# Mutating a minibinder against a DUF4426 protein

The target is a DUF4426 domain-containing protein from Parashewanella curva, possibly just one domain of it.

Target sequence: MAQNNNDPLTRRDVGMEFLDVTDKAELALDTRSRNNGMQDDTWIVKNTSNYFIDNHLLAIIKGLPADVELANASGKTQEGEFPYLRVYLEGGVIKPAATMKMQLKFIDKRKQDNSQPFSYEITLKSGHGKP

Starting design, a 94-residue helical minibinder: SEEEEAPEELHEKYKRAYELYKEAEKEKEKFKSKREFVMALFANPEFKELAREVLRLKQEIRKKFGGLTKKAYKKIEKYKLTIDEVIDFALENN

Backbone model:
């Protein structure tokens, strides 16, 4: 009797692979607010494809300056240790032409005495499980 | 064609998984937690295999055909949220 017969699914059970869906969506910054080294970015995500974006969304954040952290990150990717946010979708999908909002919260610990925004890149993926 | 076959098979697997879920749900109160309920559900080999097949077919559809169409989604909509939630829960704990 195998010890894992009562275990739920594992990633090995299904050969899980996240699909990059960045080219199926448009990202538009809706609002940005900064207060006391905290930055709150709300993005509008629009599904521009004719297919459902399924299996929820991962927003993987790349190119953050040193000393800037994604405060609401769900974790870091196995490869590259990029911070990511798991975005659970209503009904598990974004319908064709539909939009949804996602919020990225940053802690900006840079020692420079300026208020200039920092840049970052967002890669969108879909899939079940942990990246 | 494969484009029509995969969504139809996905529908059948979701529907059967949902039937098994509803049977297990009748005794959900006997479990102390969501974790214990989900573990009992996946202890059913038929359910575990259906969950694997759902994930395989979803991946096939996404990679080969671009994703679910509105027509295909409408057929699975009733089952999808419930089954995906337990699959997500299982994958997050393993």
């Amino acid at each position: 009797m195998a010890q894992n017969n009562n275990d739920p699914l594992t990633r090995r059970d299904v050969g899980m692979e996240f699909l990059d869906v960045t080219d199926k969506a448009e990202l538009a910054l809706d609002t940005r607010s900064r207060n006391n080294g905290m930055q709150d970015d709300t993005w509008i995500v629009k599904n521009t494809s004719n297919y459902f974006i399924d299996n929820h969304l991962l927003a993987i954040i790349k190119g953050l300056p040193a000393d800037v952290e994604l405060a609401n990150a769900s974790g870091k990717t196995q490869e590259g240790e990029f911070p990511y946010l798991r975005v659970y979708l209503e009904g598990g999908v974004i319908k064709p032409a539909a939009t949804m909002k996602m919020q990225l919260k940053f802690i900006d610990k840079r020692k420079q005495d300026n208020s200039q925004p920092f840049s970052y890149e967002i890669t969108l993926k879909s899939g079940h499980g942990k990246p | 064609s494969e484009e029509e076959e995969a969504p139809e098979e996905l529908h059948e697997k979701y529907k059967r998984a949902y039937e098994l879920y509803k049977e297990a749900e009748k005794e959900k109160e006997k479990f102390k937690s969501k974790r214990e309920f989900v573990m009992a559900l996946f202890a059913n080999p038929e359910f575990k295999e259906l969950a694997r097949e759902v994930l395989r077919l979803k991946q096939e559809i996404r990679k080969k055909f671009g994703g679910l169409t509105k027509k295909a989604y409408k057929k699975i909509e009733k089952y999808k949220l419930t089954i995906d939630e337990v699959i997500d829960f299982a994958l997050e704990n393993n």

The binder lies mostly against target loops, using its third and fourth helices and the loop between them. At one end, binder Phe42, Ile87 and Leu91 gather around target Leu9. In the middle, binder Lys58 and Lys80 form salt bridges with target Asp54. At the other end, binder Leu68, Lys70 and Tyr73 meet target Phe52.

Every structure and binding effect here comes from computation on modelled complexes, not from measurement. Each design is made from, and compared with, the best one so far, called the reference. Mutations are always in the binder.

## p.Lys63Ser

What happens when this helix 3 lysine shrinks to serine? Predicted binding is essentially unchanged, and the starting design remains the reference. Lys63 packs against target Glu17 and forms a salt bridge with it, whereas serine makes no steady contact. Binder Gln59 also loses its hydrogen bond to the Glu17 backbone, so these links seem dispensable in this pose.

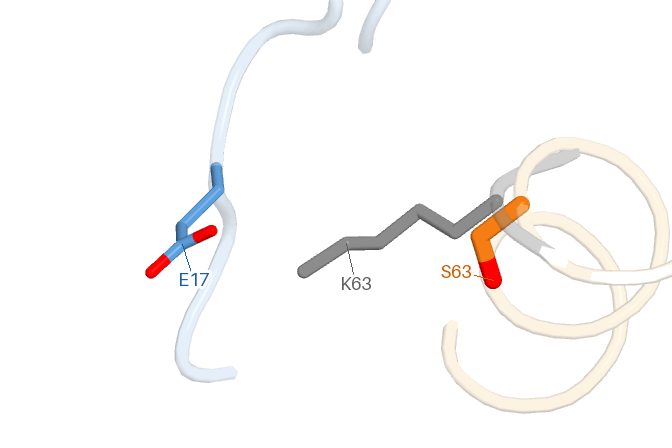
p.Lys63Ser beside target Glu17, with the old side chain in gray, the new one in orange and the target in blue. Throughout, dashed lines are the polar contacts of just the one model drawn; the description keeps to bonds found in a majority of the models.

## p.Glu3Gln

Does removing a negative charge from helix 1 matter? The mutation is predicted to boost binding greatly, and this design becomes the reference. Neither glutamate nor glutamine touches the target steadily, so direct contacts do not explain the gain. Elsewhere, binder Leu91 and Glu92 reach target Arg11, and Glu92 hydrogen-bonds to target Tyr88, while some contacts with target His128 and Val93 lapse.

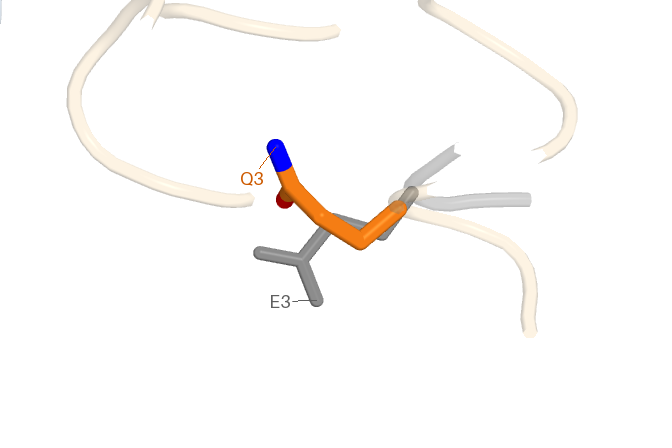
p.Glu3Gln, with no target residue close enough to be drawn.

## p.Asn94Leu

How does leucine fare as the binder's last residue? It is expected to hurt badly. Like asparagine, it packs on target Pro8, but binder Ile87 leaves target Leu9 and binder Leu91 leaves target Arg11. The larger, nonpolar side chain may unsettle the neighbouring end of helix 4.

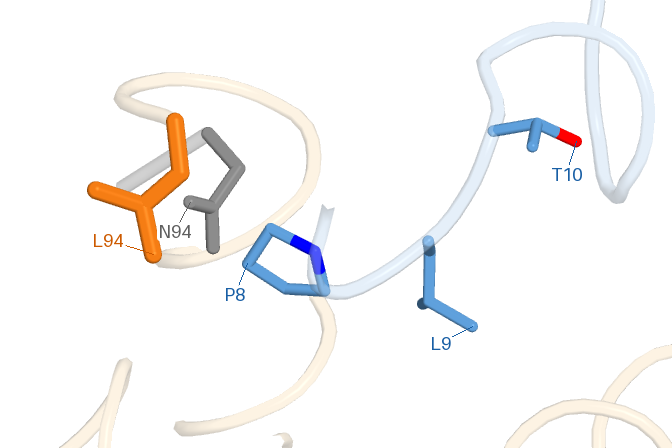
p.Asn94Leu near target Pro8, Leu9 and Thr10.

## p.Lys48Arg + p.Gln59Phe

What do arginine and phenylalanine do together in helix 3? The pair is predicted to diminish binding sharply. Lys48 hydrogen-bonds to the backbone of target Asp7 and packs on Leu9, while arginine only grazes Pro8 and Leu9. Phe59 rests on target Glu17 and Leu19 but cannot make glutamine's hydrogen bond to the Glu17 backbone. Either mutation could be responsible.

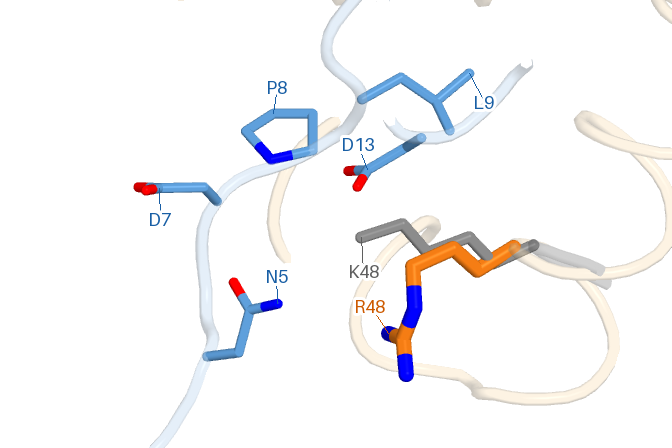
p.Lys48Arg near target Asp7, Pro8 and Leu9.

## p.Asn94Gln

What if the terminal amide is lengthened by one carbon? Binding is expected to suffer. Glutamine gives up asparagine's packing on target Pro8 and merely brushes Leu9, and binder Leu91 again loses target Arg11. The amide chemistry is preserved, which suggests that length matters here.

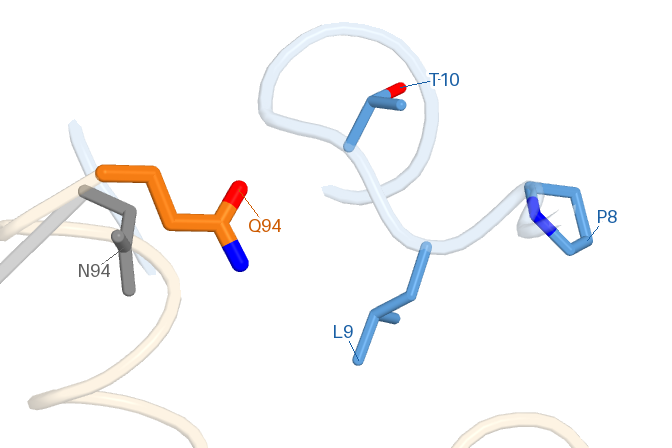
p.Asn94Gln near target Pro8, Leu9 and Thr10.

## p.Gln59Phe + p.Asn94Gln

How do these two mutations behave in combination? A large drop in binding is predicted. Phe59 retains packing on target Met16 but lacks the hydrogen bond to Glu17. Gln94 now hydrogen-bonds to the backbone of target Leu9 and packs on Thr10, while binder Glu92 loses target Arg11 and Tyr88. Since p.Asn94Gln alone costs less, phenylalanine probably adds to the damage.

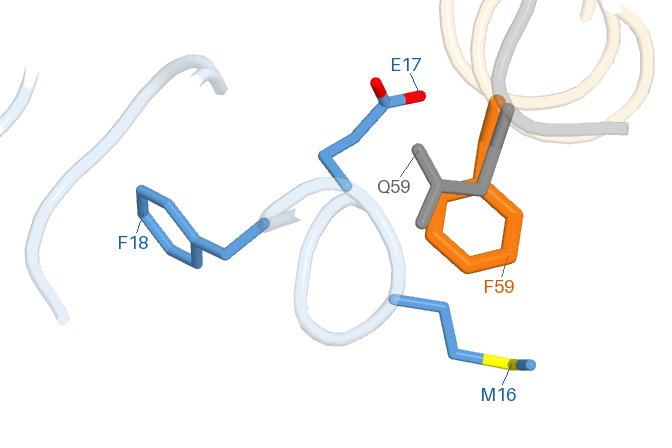
p.Gln59Phe beside target Met16, Glu17 and Phe18.

## p.Met39Phe + p.Asn94Val

What comes of an aromatic ring in helix 2 and a valine at the terminus? Together they are expected to hurt. Met39 hardly reaches target Asn6, whereas phenylalanine packs on Pro8, which Val94 also touches. Elsewhere, binder Leu55 loses target Met16 and binder Glu92 loses its salt bridge to Arg11. More nonpolar surface around Pro8 apparently fails to compensate, though neither mutation is tested alone.

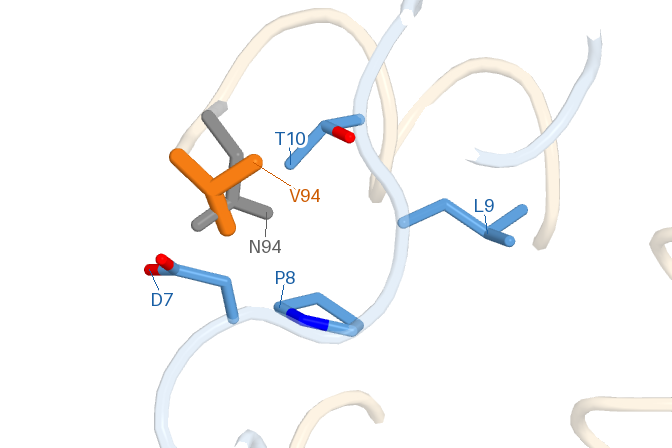
p.Asn94Val near target Asp7, Pro8, Leu9 and Thr10.

## p.Ala51Arg + p.Lys63His

What if helix 3 gains an arginine and trades a lysine for histidine? This design is predicted to diminish binding. Ala51 sits lightly against target Leu9, while arginine packs on target Asp13 and hydrogen-bonds to its backbone. His63 drops the salt bridge to target Glu17, but serine does so without penalty, making that an unlikely sole cause. Binder Ile87 also slips off Leu9, perhaps because the arginine disturbs that cluster.

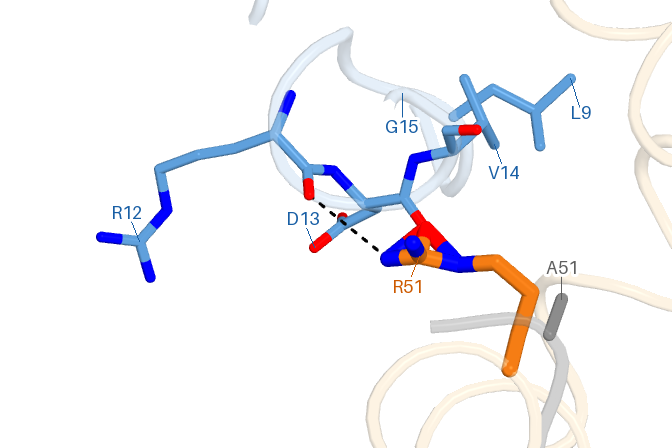
p.Ala51Arg near target Leu9, Asp13 and Val14.

## p.Ala90Val

What does a branched side chain do near the end of helix 4? It is expected to hurt binding. Valine packs on target Pro8 and Leu9, which alanine only skims, but binder Phe42 loses Pro8 and binder Arg62 loses a hydrogen bond to target Ser126. The added bulk may displace existing packing, and valine is also less suited to a helix than alanine.

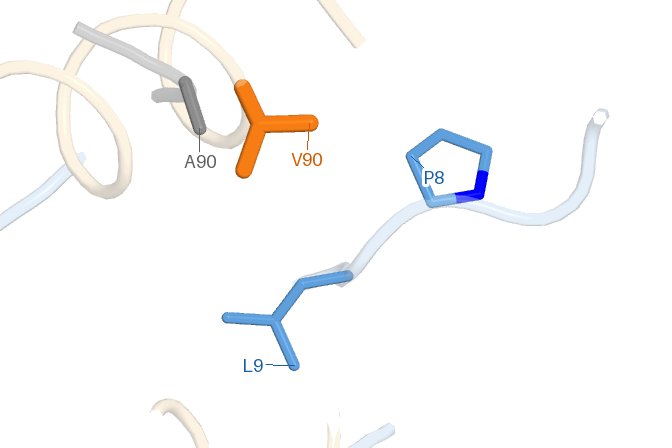
p.Ala90Val beside target Pro8 and Leu9.

## p.Lys70Glu

What follows from reversing a charge at the start of helix 4? The mutation is predicted to diminish binding severely. Lysine packs on target Phe52 and Pro96, but glutamate keeps only Phe52. Farther along, binder Ile87 loses target Leu9 and Glu92 loses target Arg11 and Tyr88. Lysine's longer hydrocarbon stem and positive tip plausibly suit these rings better than a carboxylate does.

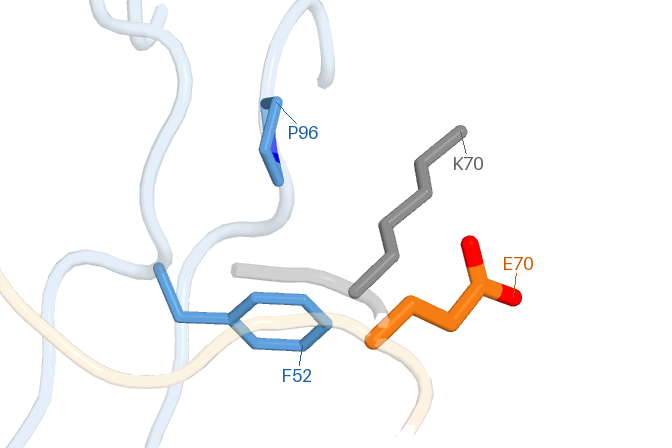
p.Lys70Glu beside target Phe52 and Pro96.

## p.Phe42Leu + p.Gln59Leu

How does the binder respond to leucines in helices 2 and 3? They are expected to hurt a great deal. Phe42 spans target Pro8 and Leu9, while the smaller leucine reaches only Leu9. Leu59 packs on target Glu17 and Leu19, giving up glutamine's Met16 contact and its hydrogen bond to the Glu17 backbone. Both losses could contribute, and their shares cannot be separated.

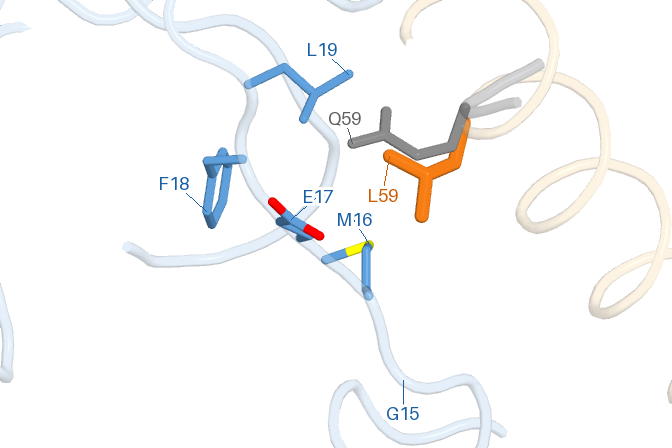
p.Gln59Leu near target Met16, Glu17 and Leu19.

## p.Ala17Leu + p.Ala90Val

What if two alanines grow, one in helix 1 and one in helix 4? The combination is predicted to diminish binding. Binder position 17 has no steady target contact before or after. Val90 packs on target Pro8, while binder Phe42 loses Pro8 and Ile87 loses target Leu9. The outcome resembles that of p.Ala90Val alone, so valine is probably enough to explain it.

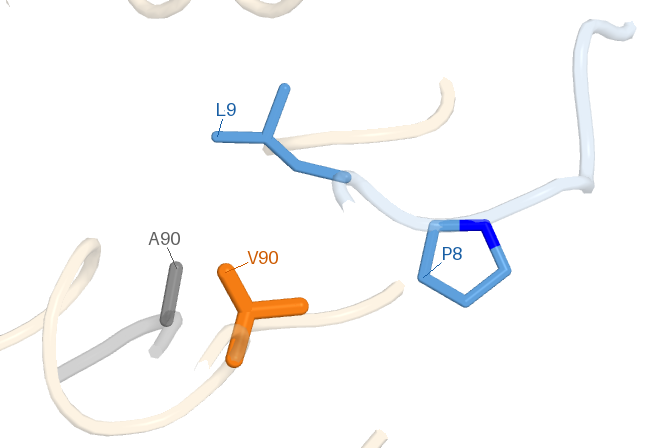
p.Ala90Val next to target Pro8 and Leu9.

## p.Arg52Lys + p.Leu68Gln

What is the effect of lysine in helix 3 with glutamine in the following loop? The two are expected to hurt heavily. Lys52 packs on target Leu9, Asp13 and Val14, where arginine makes only slight contact, and Gln68 preserves the backbone hydrogen bond with target Phe52. The mutated sites therefore offer little explanation. Elsewhere, binder Arg62 loses its hydrogen bonds to target Ser126, which may matter more.

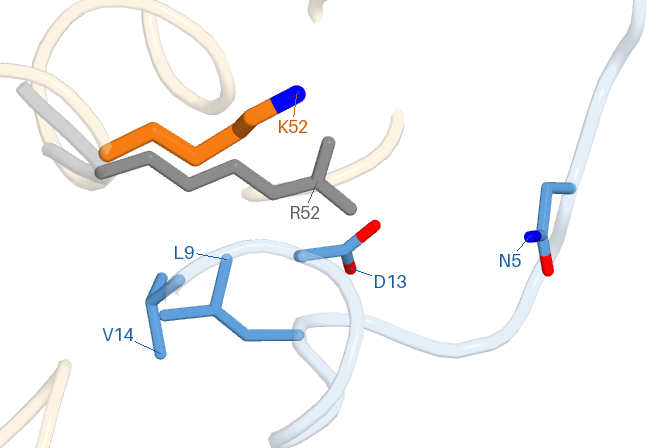
p.Arg52Lys near target Leu9, Asp13 and Val14.

## p.Leu55Met + p.Glu92Trp

How do methionine in helix 3 and tryptophan in helix 4 fare? They are predicted to boost binding, and this design becomes the reference, carrying p.Glu3Gln with it. Met55 keeps leucine's packing on target Val14 and Met16 and also reaches His128. Trp92 trades glutamate's links to target Arg11 and Tyr88 for packing on Tyr84, Arg86, Gly129 and Lys130. A broad indole ring plausibly suits that aromatic side chain and the long stems of the basic ones. Binder Arg62 also gains a salt bridge to target Asp54. Neither mutation is isolated, so the credit belongs to the pair.

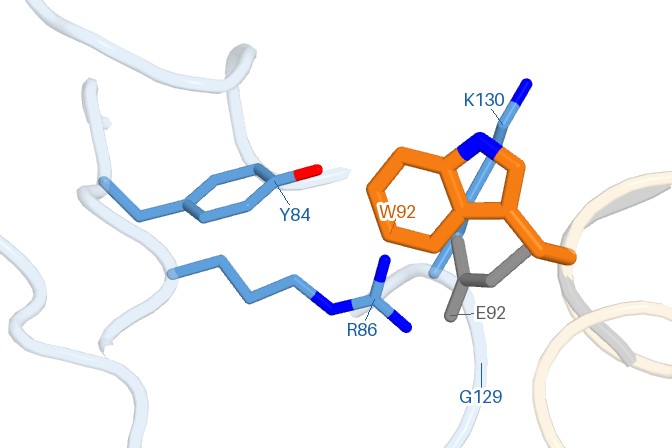
p.Glu92Trp near target Tyr84, Arg86, Gly129 and Lys130, with the old binder laid onto the new pose.

## p.Arg56Asp + p.Asp84Arg

What happens when helices 3 and 4 swap charges? The swap is predicted to diminish binding greatly. Arg56 scarcely touches target Val14, while aspartate hydrogen-bonds to the Gly15 backbone. Arg84 removes a like-charge pairing with target Asp54 and hydrogen-bonds to the Leu89 backbone, but gives up packing on Asn55. Meanwhile, binder Lys58 loses its hydrogen bond to target His128 and Arg62 stops packing on Asp54. One or both mutations may disrupt this central polar network.

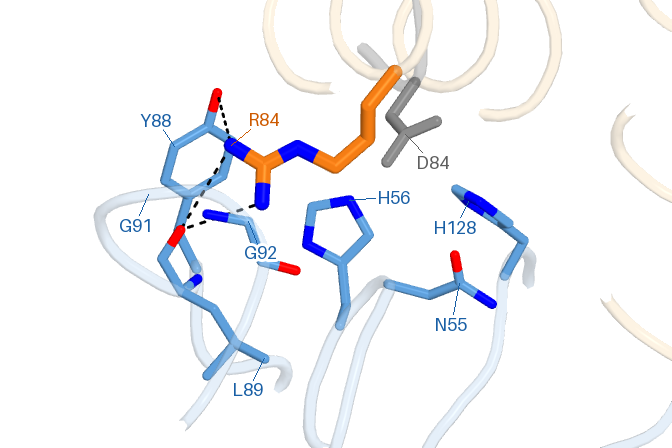
p.Asp84Arg near target Asn55, His56, Leu89 and His128.

## p.Gln59Ile + p.Asn94Asp

What if two amides give way to isoleucine and aspartate? This is expected to hurt badly. Ile59 loses glutamine's packing on target Met16 and its backbone hydrogen bond to Glu17. In this reference, Asn94 packs on target Pro8 and hydrogen-bonds to the Leu9 backbone, whereas aspartate makes no steady contact. Neither new side chain can donate a hydrogen bond, so either could be at fault.

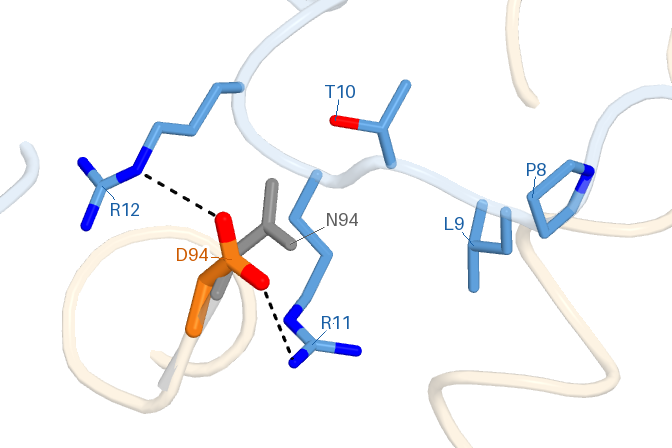
p.Asn94Asp near target Pro8, Leu9 and Thr10.

## p.Leu68Phe

How does phenylalanine fare in the loop between helices 3 and 4? A steep fall in binding is predicted. The backbone hydrogen bond with target Phe52 survives, but leucine's packing on target Asp54 disappears. Binder Lys58 and Arg62 also stop packing on Asp54, and Lys58 loses its salt bridge. Leucine's shape may help seat these neighbours in a way the rigid ring cannot.

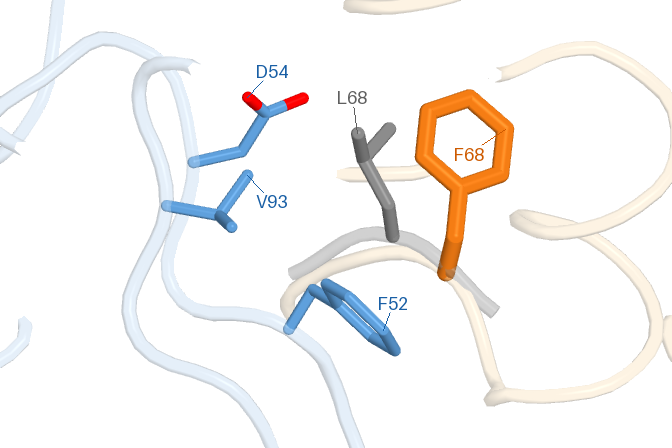
p.Leu68Phe near target Phe52, Asp54 and Val93.

## p.Arg62Lys + p.Phe65Val

What comes of two smaller side chains late in helix 3? The pair is predicted to diminish binding sharply. Arg62 packs on target Met16, Leu19 and Asp54, forms a salt bridge with Asp54 and hydrogen-bonds to Ser126. Lysine retains only Leu19, probably because its amine cannot bridge partners as a guanidinium group can. Val65 replaces phenylalanine's packing on target Tyr51 with a backbone hydrogen bond, so it may share the blame.

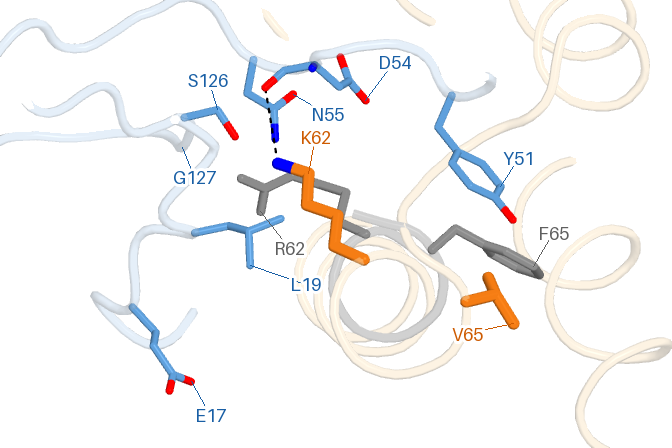
p.Arg62Lys + p.Phe65Val near target Leu19, Tyr51, Asp54 and Ser126.

## What the predictions favor

The best design carries p.Glu3Gln + p.Leu55Met + p.Glu92Trp. Its modelled interface is confident, and it is predicted to bind far better than the starting design.

Final sequence: SEQEEAPEELHEKYKRAYELYKEAEKEKEKFKSKREFVMALFANPEFKELAREVMRLKQEIRKKFGGLTKKAYKKIEKYKLTIDEVIDFALWNN

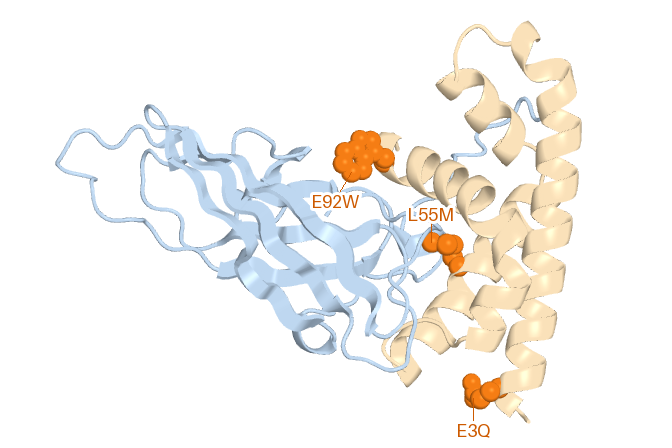
The final complex, with the target in pale blue, the binder in pale orange and the side chains that differ from the start as orange spheres.

At the centre, the predictions favor binder Lys58, Arg62 and Lys80 around target Asp54, with Arg62 also reaching Ser126. Next to them, binder Leu68 pairs its backbone with target Phe52, and leucine does better there than phenylalanine. Binder Lys70 and Tyr73 cover Phe52, and glutamate at position 70 is strongly disfavored.

Around target Pro8 and Leu9, the models favor keeping binder Phe42, Ile87 and Leu91, with a small alanine at 90 and asparagine at 94. Every design that replaces Asn94 fares worse. So does every design with a nonpolar residue in place of Gln59, although those all carry a second mutation.

The predicted gains come from glutamine at binder position 3, for reasons the contacts leave open, and from flexible Met55 together with aromatic Trp92, which extend packing to target His128 and the Tyr84 and Arg86 patch. Position 63 tolerates serine in the starting design. Avoid adding bulk beside target Pro8, or pursuing a new contact or charge match at the expense of the network around target Asp54.